Scientist: The target is pyridoxine/pyridoxamine 5'-phosphate oxidase from Actinomycetota: MTTSEKPDLAGERSDYIGGRLIEADAPDEPWSLFDAWLAEAFAARDDGYLSEPTAMSLATAAIDADGHARPSVRTVLLKGSGDGAISWFTNYESRKGVELAANPYAAVSLLWAPLHRQVRMTGKVERVDPEESREYFASRPRGAQIAARSSAQSRVVAADALAERVAAETERWEGRDVAWPEHWGGYRMAPEAVEFWQGRPDRLHDRLIYRRVGGAWSRARLAP

The starting minibinder is: GFDISKYSKAPNPDVPFEESYEAAKKFFYDAGNKVAELMAADPDDGNEELHEALLMILVHFAEGMLKAKKKGSITDDDRDRFEELMVEFANKV

This is the structural model for those sequences.
């Protein structure tokens, strides 16, 4: 990179853009398209173009004492997409968990920049059934299971207290299956809206939004 | 994901204590640097990846100590020294 020139931010990779989001061919519901785009994101990872197809920004908000909505955002990993919903797993006592308890609505964005694609979803969020959380927990590596039990809260703890807690949990579960902790589990969102964005070299980017209307999906193209 | 095996120079109870202790110090130094990198990349309070990475490092070490204790290959004094390393690591984050 030269020190005297700024990058050409206007230049786009045209070999990834043309024709991939055609409204006339789009399905009547968003999930067939989402599944196809997610599969292509995984293929791009396998080819070395994309590092984490399941990474998504999760935005939550709570109303403070003054009546203001205070949003926050962080990255979570998509762990499921089926039966009309997406899901992820986290510590229910984290900031996002506290905010969802007070205000069960969220927005997510999956950005697949090398493909010039973005998917956005909004909707109501609920905890998954405890059995689903227990089953997913049981599938994780043992170290992650003990770590989840040791992280009972998102509070400041003294370093020696944290070390003692980890040692105690490690010894407690030696030789046994680690029990699922109730503060760790899944969320699901059945979105009310799903938007697909496909970049193009001519700046006529394709934007296709699905909105849930009376148990069905309406589909519309949005202006770029 | 965080891959603990990339940084797993865990305590080895099958070598002399001082060798195992020095390996543990290096393990925690390397792991602490990785945690610091993750903190810089995502400073939000809800960084589940960072928190999990910290705890998995501590779990890995605790499992090694438990194994060594069951073999009778470390003394109470050795255990206290290893525990001090765990506290020192936790202080880095």
């Amino acid at each position: 990179m030269t020190t005297s020139e700024k990058p050409d931010l206007a230049g786009e990779r045209s070999d990834y853009i043309g024709g991939r989001l055609i409204e006339a061919d789009a399905p009547d519901e968003p999930w067939s398209l989402f599944d196809a785009w997610l599969a292509e994101a995984f293929a791009a990872r396998d080819d070395g173009y994309l590092s984490e197809p399941t990474a998504m920004s999760l935005a939550t908000a709570a109303i403070d004492a003054d009546g203001h909505a205070r949003p926050s955002v962080r990255t979570v990993l998509l762990k499921g997409s089926g039966d009309g919903a997406i899901s992820w797993f986290t510590n229910y006592e984290s900031r996002k968990g506290v905010e969802l308890a007070a205000n069960p609505y969220a927005a997510v964005s999956l950005l697949w920049a090398p493909l010039h694609r973005q998917v956005r979803m909004t909707g109501k969020v609920e905890r998954v059934d405890p059995e689903e959380s227990r089953e997913y927990f049981a599938s994780r590596p043992r170290g992650a299971q003990i770590a989840a039990r040791s992280s009972a809260q998102s509070r400041v703890v003294a370093a020696d207290a944290l070390a003692e807690r980890v040692a105690a949990e490690t010894e407690r579960w030696e030789g046994r299956d680690v029990a699922w902790p109730e503060h760790w589990g899944g969320y699901r969102m059945a979105p009310e809206a799903v938007e697909f964005w496909q970049g193009r070299p001519d700046r006529l980017h394709d934007r296709l939004i699905y909105r849930r209307v009376g148990g069905a999906w309406s589909r519309a193209r949005l202006a770029p | 994901g965080f891959d603990i095996s990339k940084y797993s120079k865990a305590p080895n109870p099958d070598v002399p204590f001082e060798e195992s202790y020095e390996a543990a110090k290096k393990f925690f130094y390397d792991a602490g640097n990785k945690v610091a990198e993750l903190m810089a990349a995502d400073p939000d309070d809800g960084n589940e990846e960072l928190h999990e990475a910290l705890l998995m490092i501590l779990v890995h070490f605790a499992e090694g100590m438990l194994k060594a204790k069951k073999k009778g290959s470390i003394t109470d004094d050795d255990r206290d020294r290893f525990e001090e390393l765990m506290v020192e690591f936790a202080n880095k984050v």

Colleague: All structures and binding outcomes here are computed predictions, not measurements.

Scientist: Binder L66, in helix 2, rests against target E171, and M86, in helix 3, against target A163. Tighter or looser binding after L66T with M86R?

Colleague: Much looser, by prediction, with no reliable bound position. Threonine is shorter and less suited to a helix, while arginine brings charge to a small nonpolar contact. Either could be responsible.

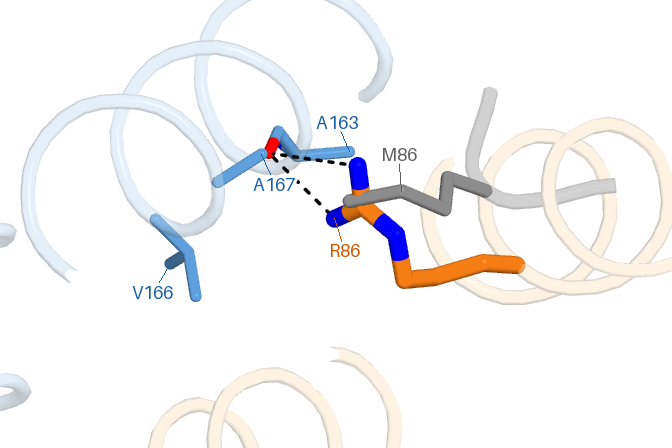
M86R near target A163, V166 and A167, with the old side chain gray, the new one orange and target residues blue. Only one of the repeated predictions is pictured each time, with dashes for its possible hydrogen bonds; the discussion ignores those that don't recur across predictions.

Scientist: Binder E52 forms a salt bridge with target R140, while its neighbor H51 has no consistent partner. Do H51N and E52W render the binder less effective?

Colleague: Yes, far less effective in the model, and its placement becomes uncertain. Tryptophan cannot replace the charge pairing, a plausible cause, though H51N may contribute.

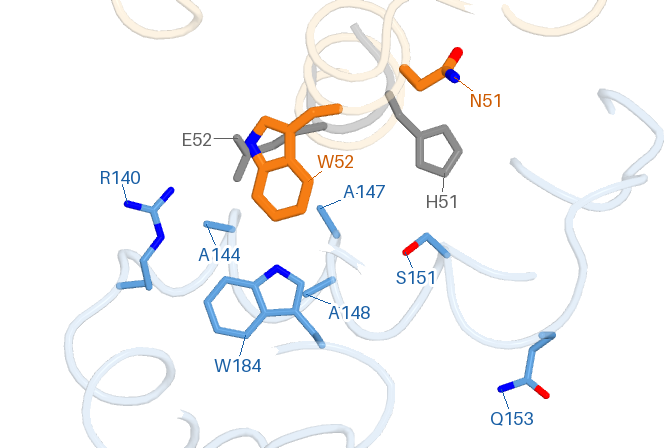
E52W and H51N, with target residues including R140, A144 and W184.

Scientist: Binder L55 nestles among target A147, S150, S151 and L162, and binder E63 touches target T170. Where does the L55F, E63F variant land relative to the baseline?

Colleague: Far below it in predicted binding, without a dependable docking arrangement. A rigid ring may crowd the space leucine fills, but the two effects can't be separated.

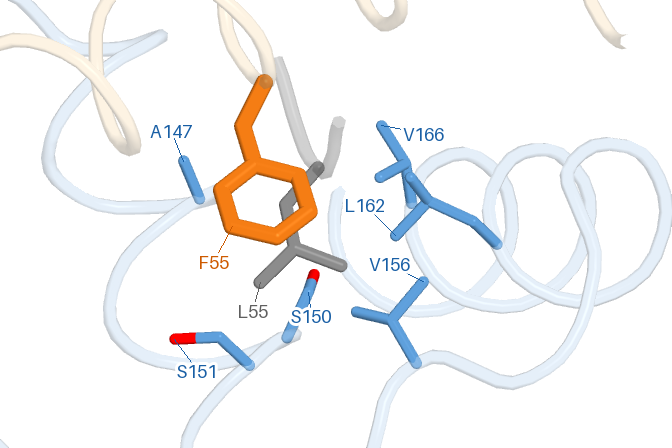
L55F among target A147, S150, S151 and L162.

Scientist: L55A shrinks that same leucine, and K70R changes the binder lysine that pairs with target E174. Is this a gain-of-affinity variant?

Colleague: No, predicted affinity falls, and the new contacts are unclear. Arginine keeps the positive charge, so lost packing at binder position 55 seems the likelier cause.

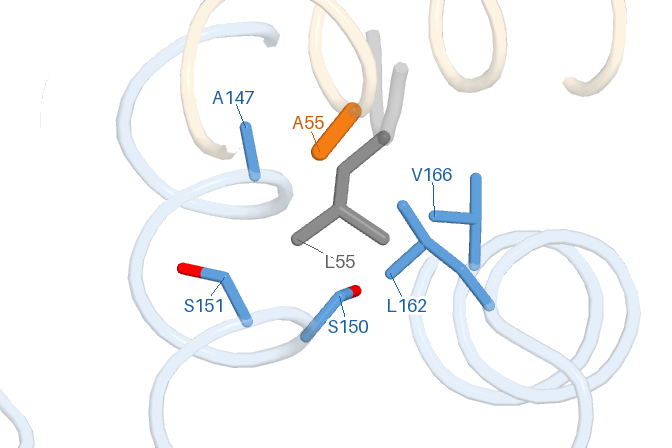
L55A beside target A147, S150, S151 and L162.

Scientist: Binder G46, in a loop, grazes target R74, and binder L66 still meets target E171. Tighter or looser after G46K with L66K?

Colleague: Much looser is the prediction, with no convincing complex. Lysine at 46 might repel target R74 or restrict the loop. Any attraction between the other lysine and target E171 apparently fails to compensate.

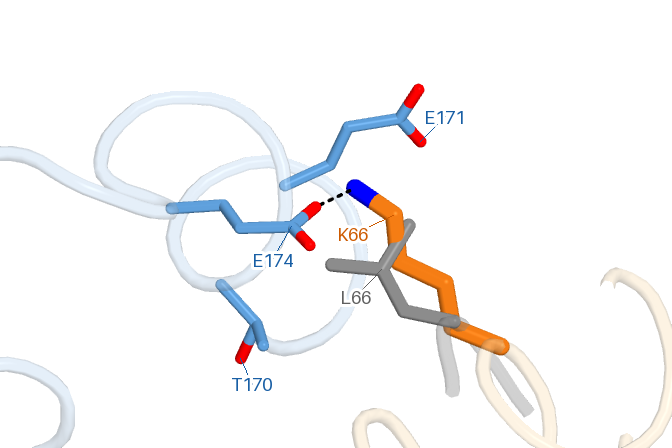
L66K near target T170, E171 and E174.

Scientist: Does E52D alone, at the salt bridge to target R140, make the binder less effective?

Colleague: Yes, it is predicted to bind less well, and its position is unsettled. Aspartate keeps the charge but is one carbon shorter, which suggests that reach matters here. It also favors helices less than glutamate does.

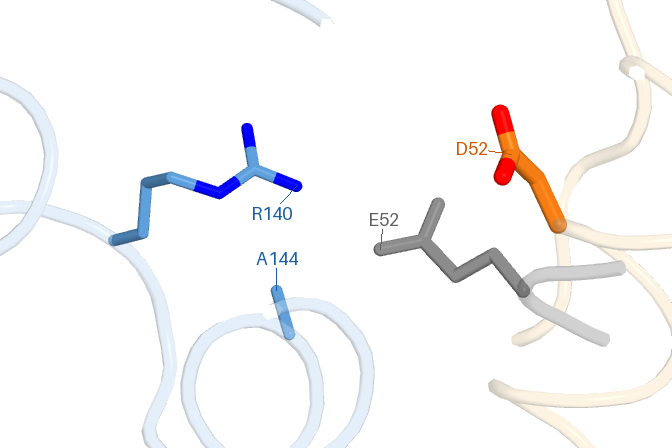
E52D beside target R140 and A144.

Scientist: Where does L55N with E63T land? Those change the binder's contacts around target A147 and L162, and at target T170.

Colleague: Far below the baseline, computationally, with no trustworthy pose. Asparagine probably suits this largely nonpolar patch poorly. Every replacement of binder L55 fares worse, although each comes with a second substitution.

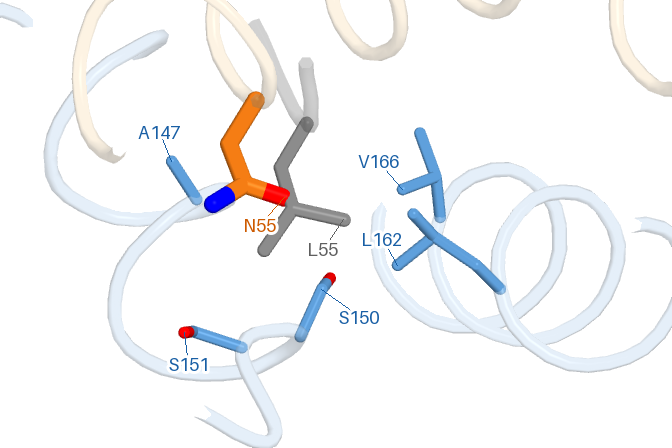
L55N among target A147, S150, S151 and L162.

Scientist: Binder L58 leans on target V166. Does L58V gain affinity when paired with E63Y, at the contact with target T170?

Colleague: No, expected affinity drops sharply, and the binder can't be placed reliably. Valine may weaken the packing or the helix, or tyrosine may be too bulky.

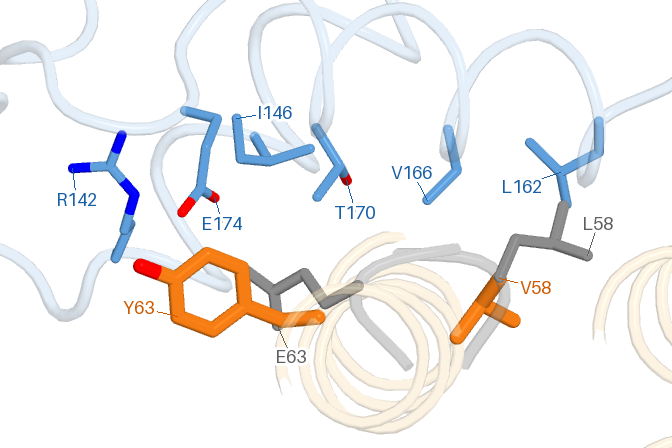
E63Y and L58V, with target residues including I146, V166 and T170.

Scientist: Binder V59 sits against target I146 and V166. Tighter or looser after V59Q, together with H51N at that position without a regular partner?

Colleague: Looser, as modelled, with no clear binding geometry. A polar amide between two hydrophobic side chains is probably unfavorable, though H51N again clouds the cause.

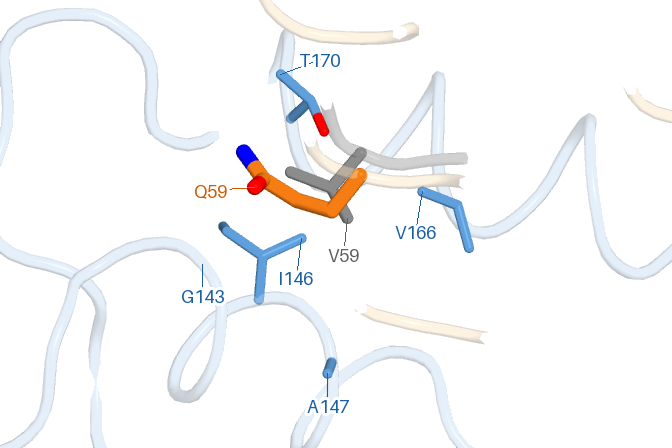
V59Q near target G143, I146 and V166.

Scientist: Binder A23, in helix 1, makes no lasting target contact. Does A23V make the binder less effective?

Colleague: No, it is predicted to be about equally effective. Valine doesn't engage the target either, which may explain the tolerance. The starting design remains the baseline.

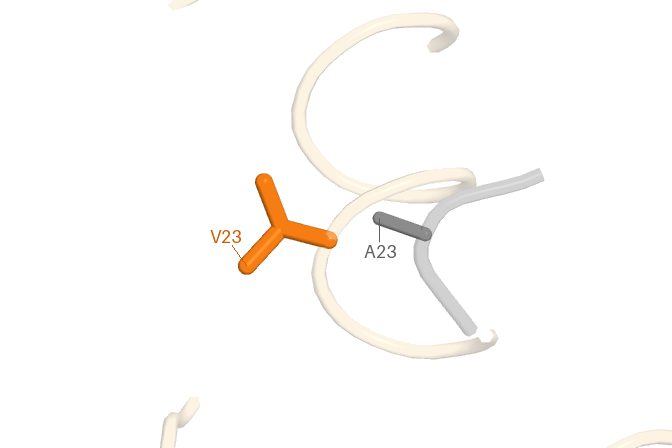
A23V, with no target residue close enough to show.

Scientist: Binder L50, in helix 2, also lacks a consistent target contact. Where does L50Y land?

Colleague: Far above the baseline in predicted binding. Tyrosine finds no regular target partner either, so direct contacts don't explain the gain. It might help support the binder's own fold. L50Y is carried forward as the new baseline.

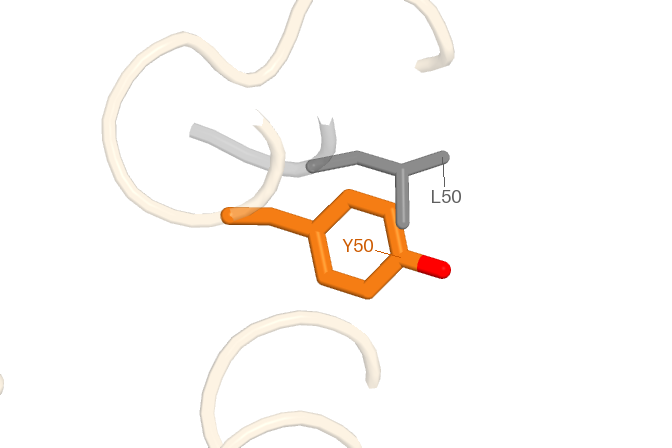
L50Y, with no target residue within drawing range.

Scientist: On this baseline, binder G46 brushes target R74, T75 and Q153, and binder E52 still pairs with target R140. Is G46Y with E52R a gain-of-affinity variant?

Colleague: No, it greatly reduces predicted affinity. Neither new residue holds a target contact, and binder V87 leaves target A159. Binder E49 is no longer near the like-charged target E52, but any relief seems insufficient. Reversing the charge opposite target R140 is a likely cause, consistent with the other replacements of binder E52, though losing glycine could also matter.

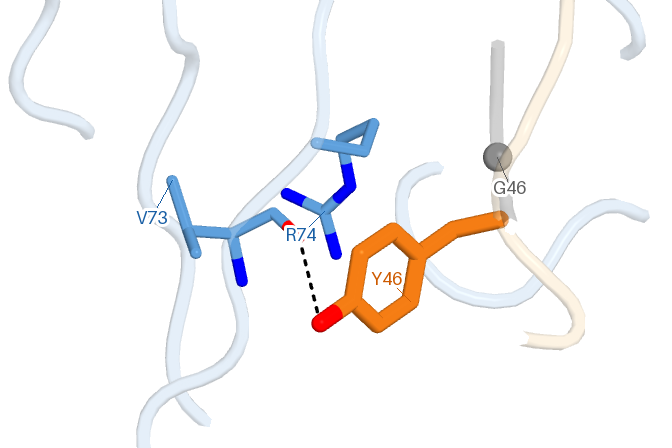
G46Y near target V73 and R74.

Scientist: Binder P43 lies in a loop with no stable target contact, while binder L66 now touches target E171 and E174. Tighter or looser after P43E with L66M?

Colleague: Much looser, according to the prediction. Methionine keeps both contacts and adds target T170, while binder E43 has no steady partner, so the contacts don't account for the loss. Perhaps removing proline relaxes the loop. The baseline stays L50Y.

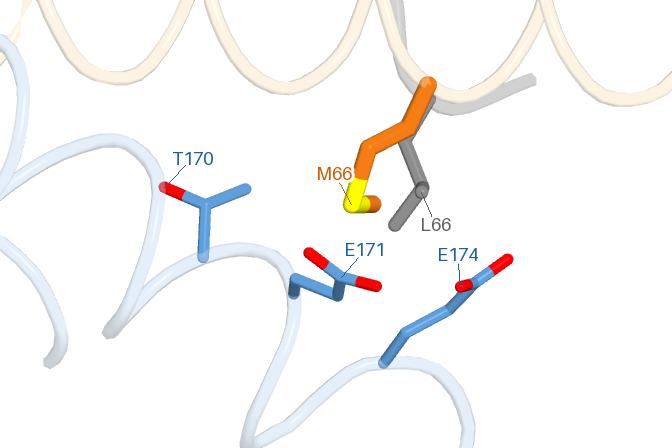
L66M against target T170, E171 and E174.

Scientist: Binder G64, in helix 2, has no regular target partner. Does G64L make the binder less effective when combined with L66M, again at the contact with target E171 and E174?

Colleague: No, far more effective by prediction, and both substitutions join the baseline. Binder M66 touches target T170, E171 and E174, while L64 makes no consistent contact. The binder shifts, bringing its F28 against target A163, V166 and A167. Binder L55 loses target S151, binder L58 loses target V166, and binder E49 is no longer close to target E52.

Leucine might stabilize the helix or alter internal packing to favor this pose. L66M appears in both a large loss and a large gain, so its companion seems to matter, but neither substitution is tested alone.

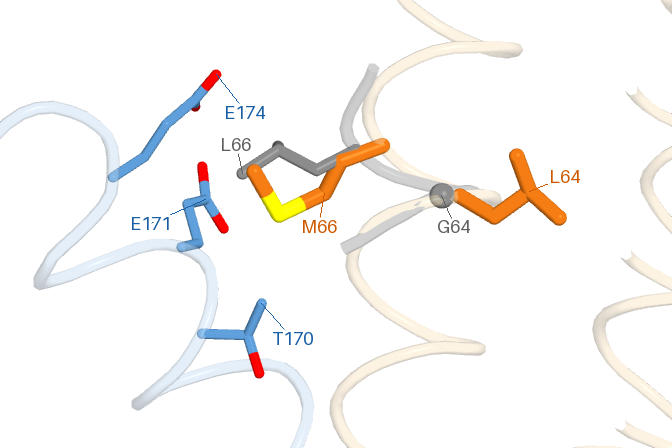
L66M and G64L, with target T170, E171 and E174.

Scientist: Where does F28Y land, changing that helix 1 ring against target A163, V166 and A167?

Colleague: Far below the baseline in modelled binding, so it isn't kept. The pose shifts, tyrosine holds no target contact, and binder Y29 loses target D160, A163 and E164. Binder L58 gains target L162 and V166, and the backbone of binder G1 hydrogen-bonds to target E52, without making up the loss. The added hydroxyl probably fits poorly against this nonpolar patch.

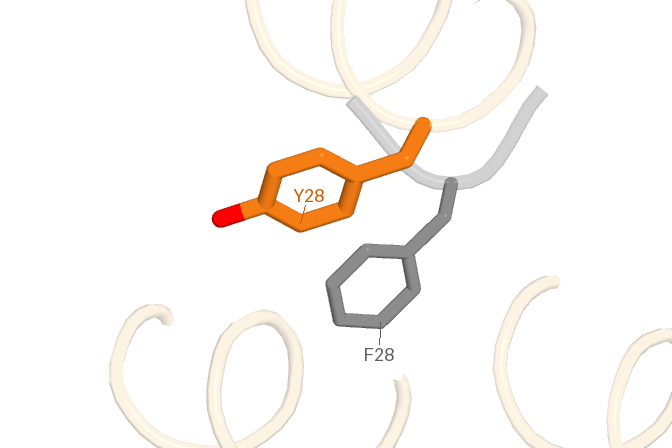
F28Y, with the old binder overlaid on the new pose and no target residue near enough to draw.

Scientist: Which design comes out best overall?

Colleague: The one carrying L50Y, G64L and L66M. It has a confidently modelled interface and far better predicted binding than the start. Its sequence is: GFDISKYSKAPNPDVPFEESYEAAKKFFYDAGNKVAELMAADPDDGNEEYHEALLMILVHFAELMMKAKKKGSITDDDRDRFEELMVEFANKV

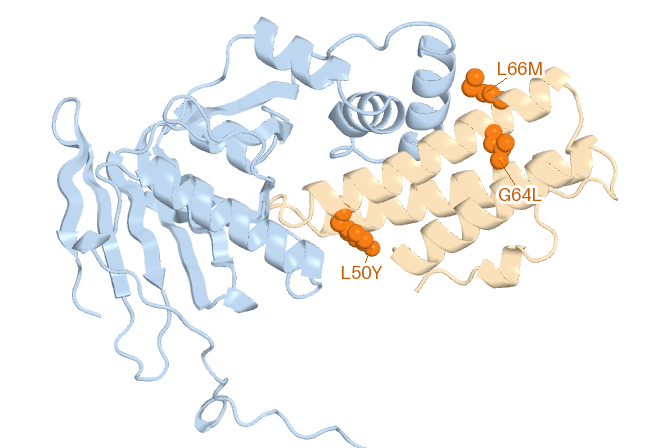
The final complex, with the target pale blue, the binder pale orange and side chains that differ from the start as orange spheres.

Scientist: So what does this target want from a binder?

Colleague: The predictions favor closely fitting nonpolar side chains along the target's helices. Binder F28 covers target A163, V166 and A167, binder L55 meets target A147 and L162, and binder M56 and V59 together cover target G143, A144 and I146.

Charge pairs accompany that packing. Binder position 52 favors glutamate to reach target R140. Binder D44, E48 and K70 pair with target R95, K96 and E174 respectively, though no variant isolates those bridges. The predictions also favor binder Y50, and L64 together with M66, even though only M66 of these consistently touches the target.

The clearest things to avoid in the binder are a hydroxyl on F28 and a shorter acid at 52. Paired substitutions also argue, less directly, against removing or reversing the charge at 52, resizing L55, or making 55 or 59 polar.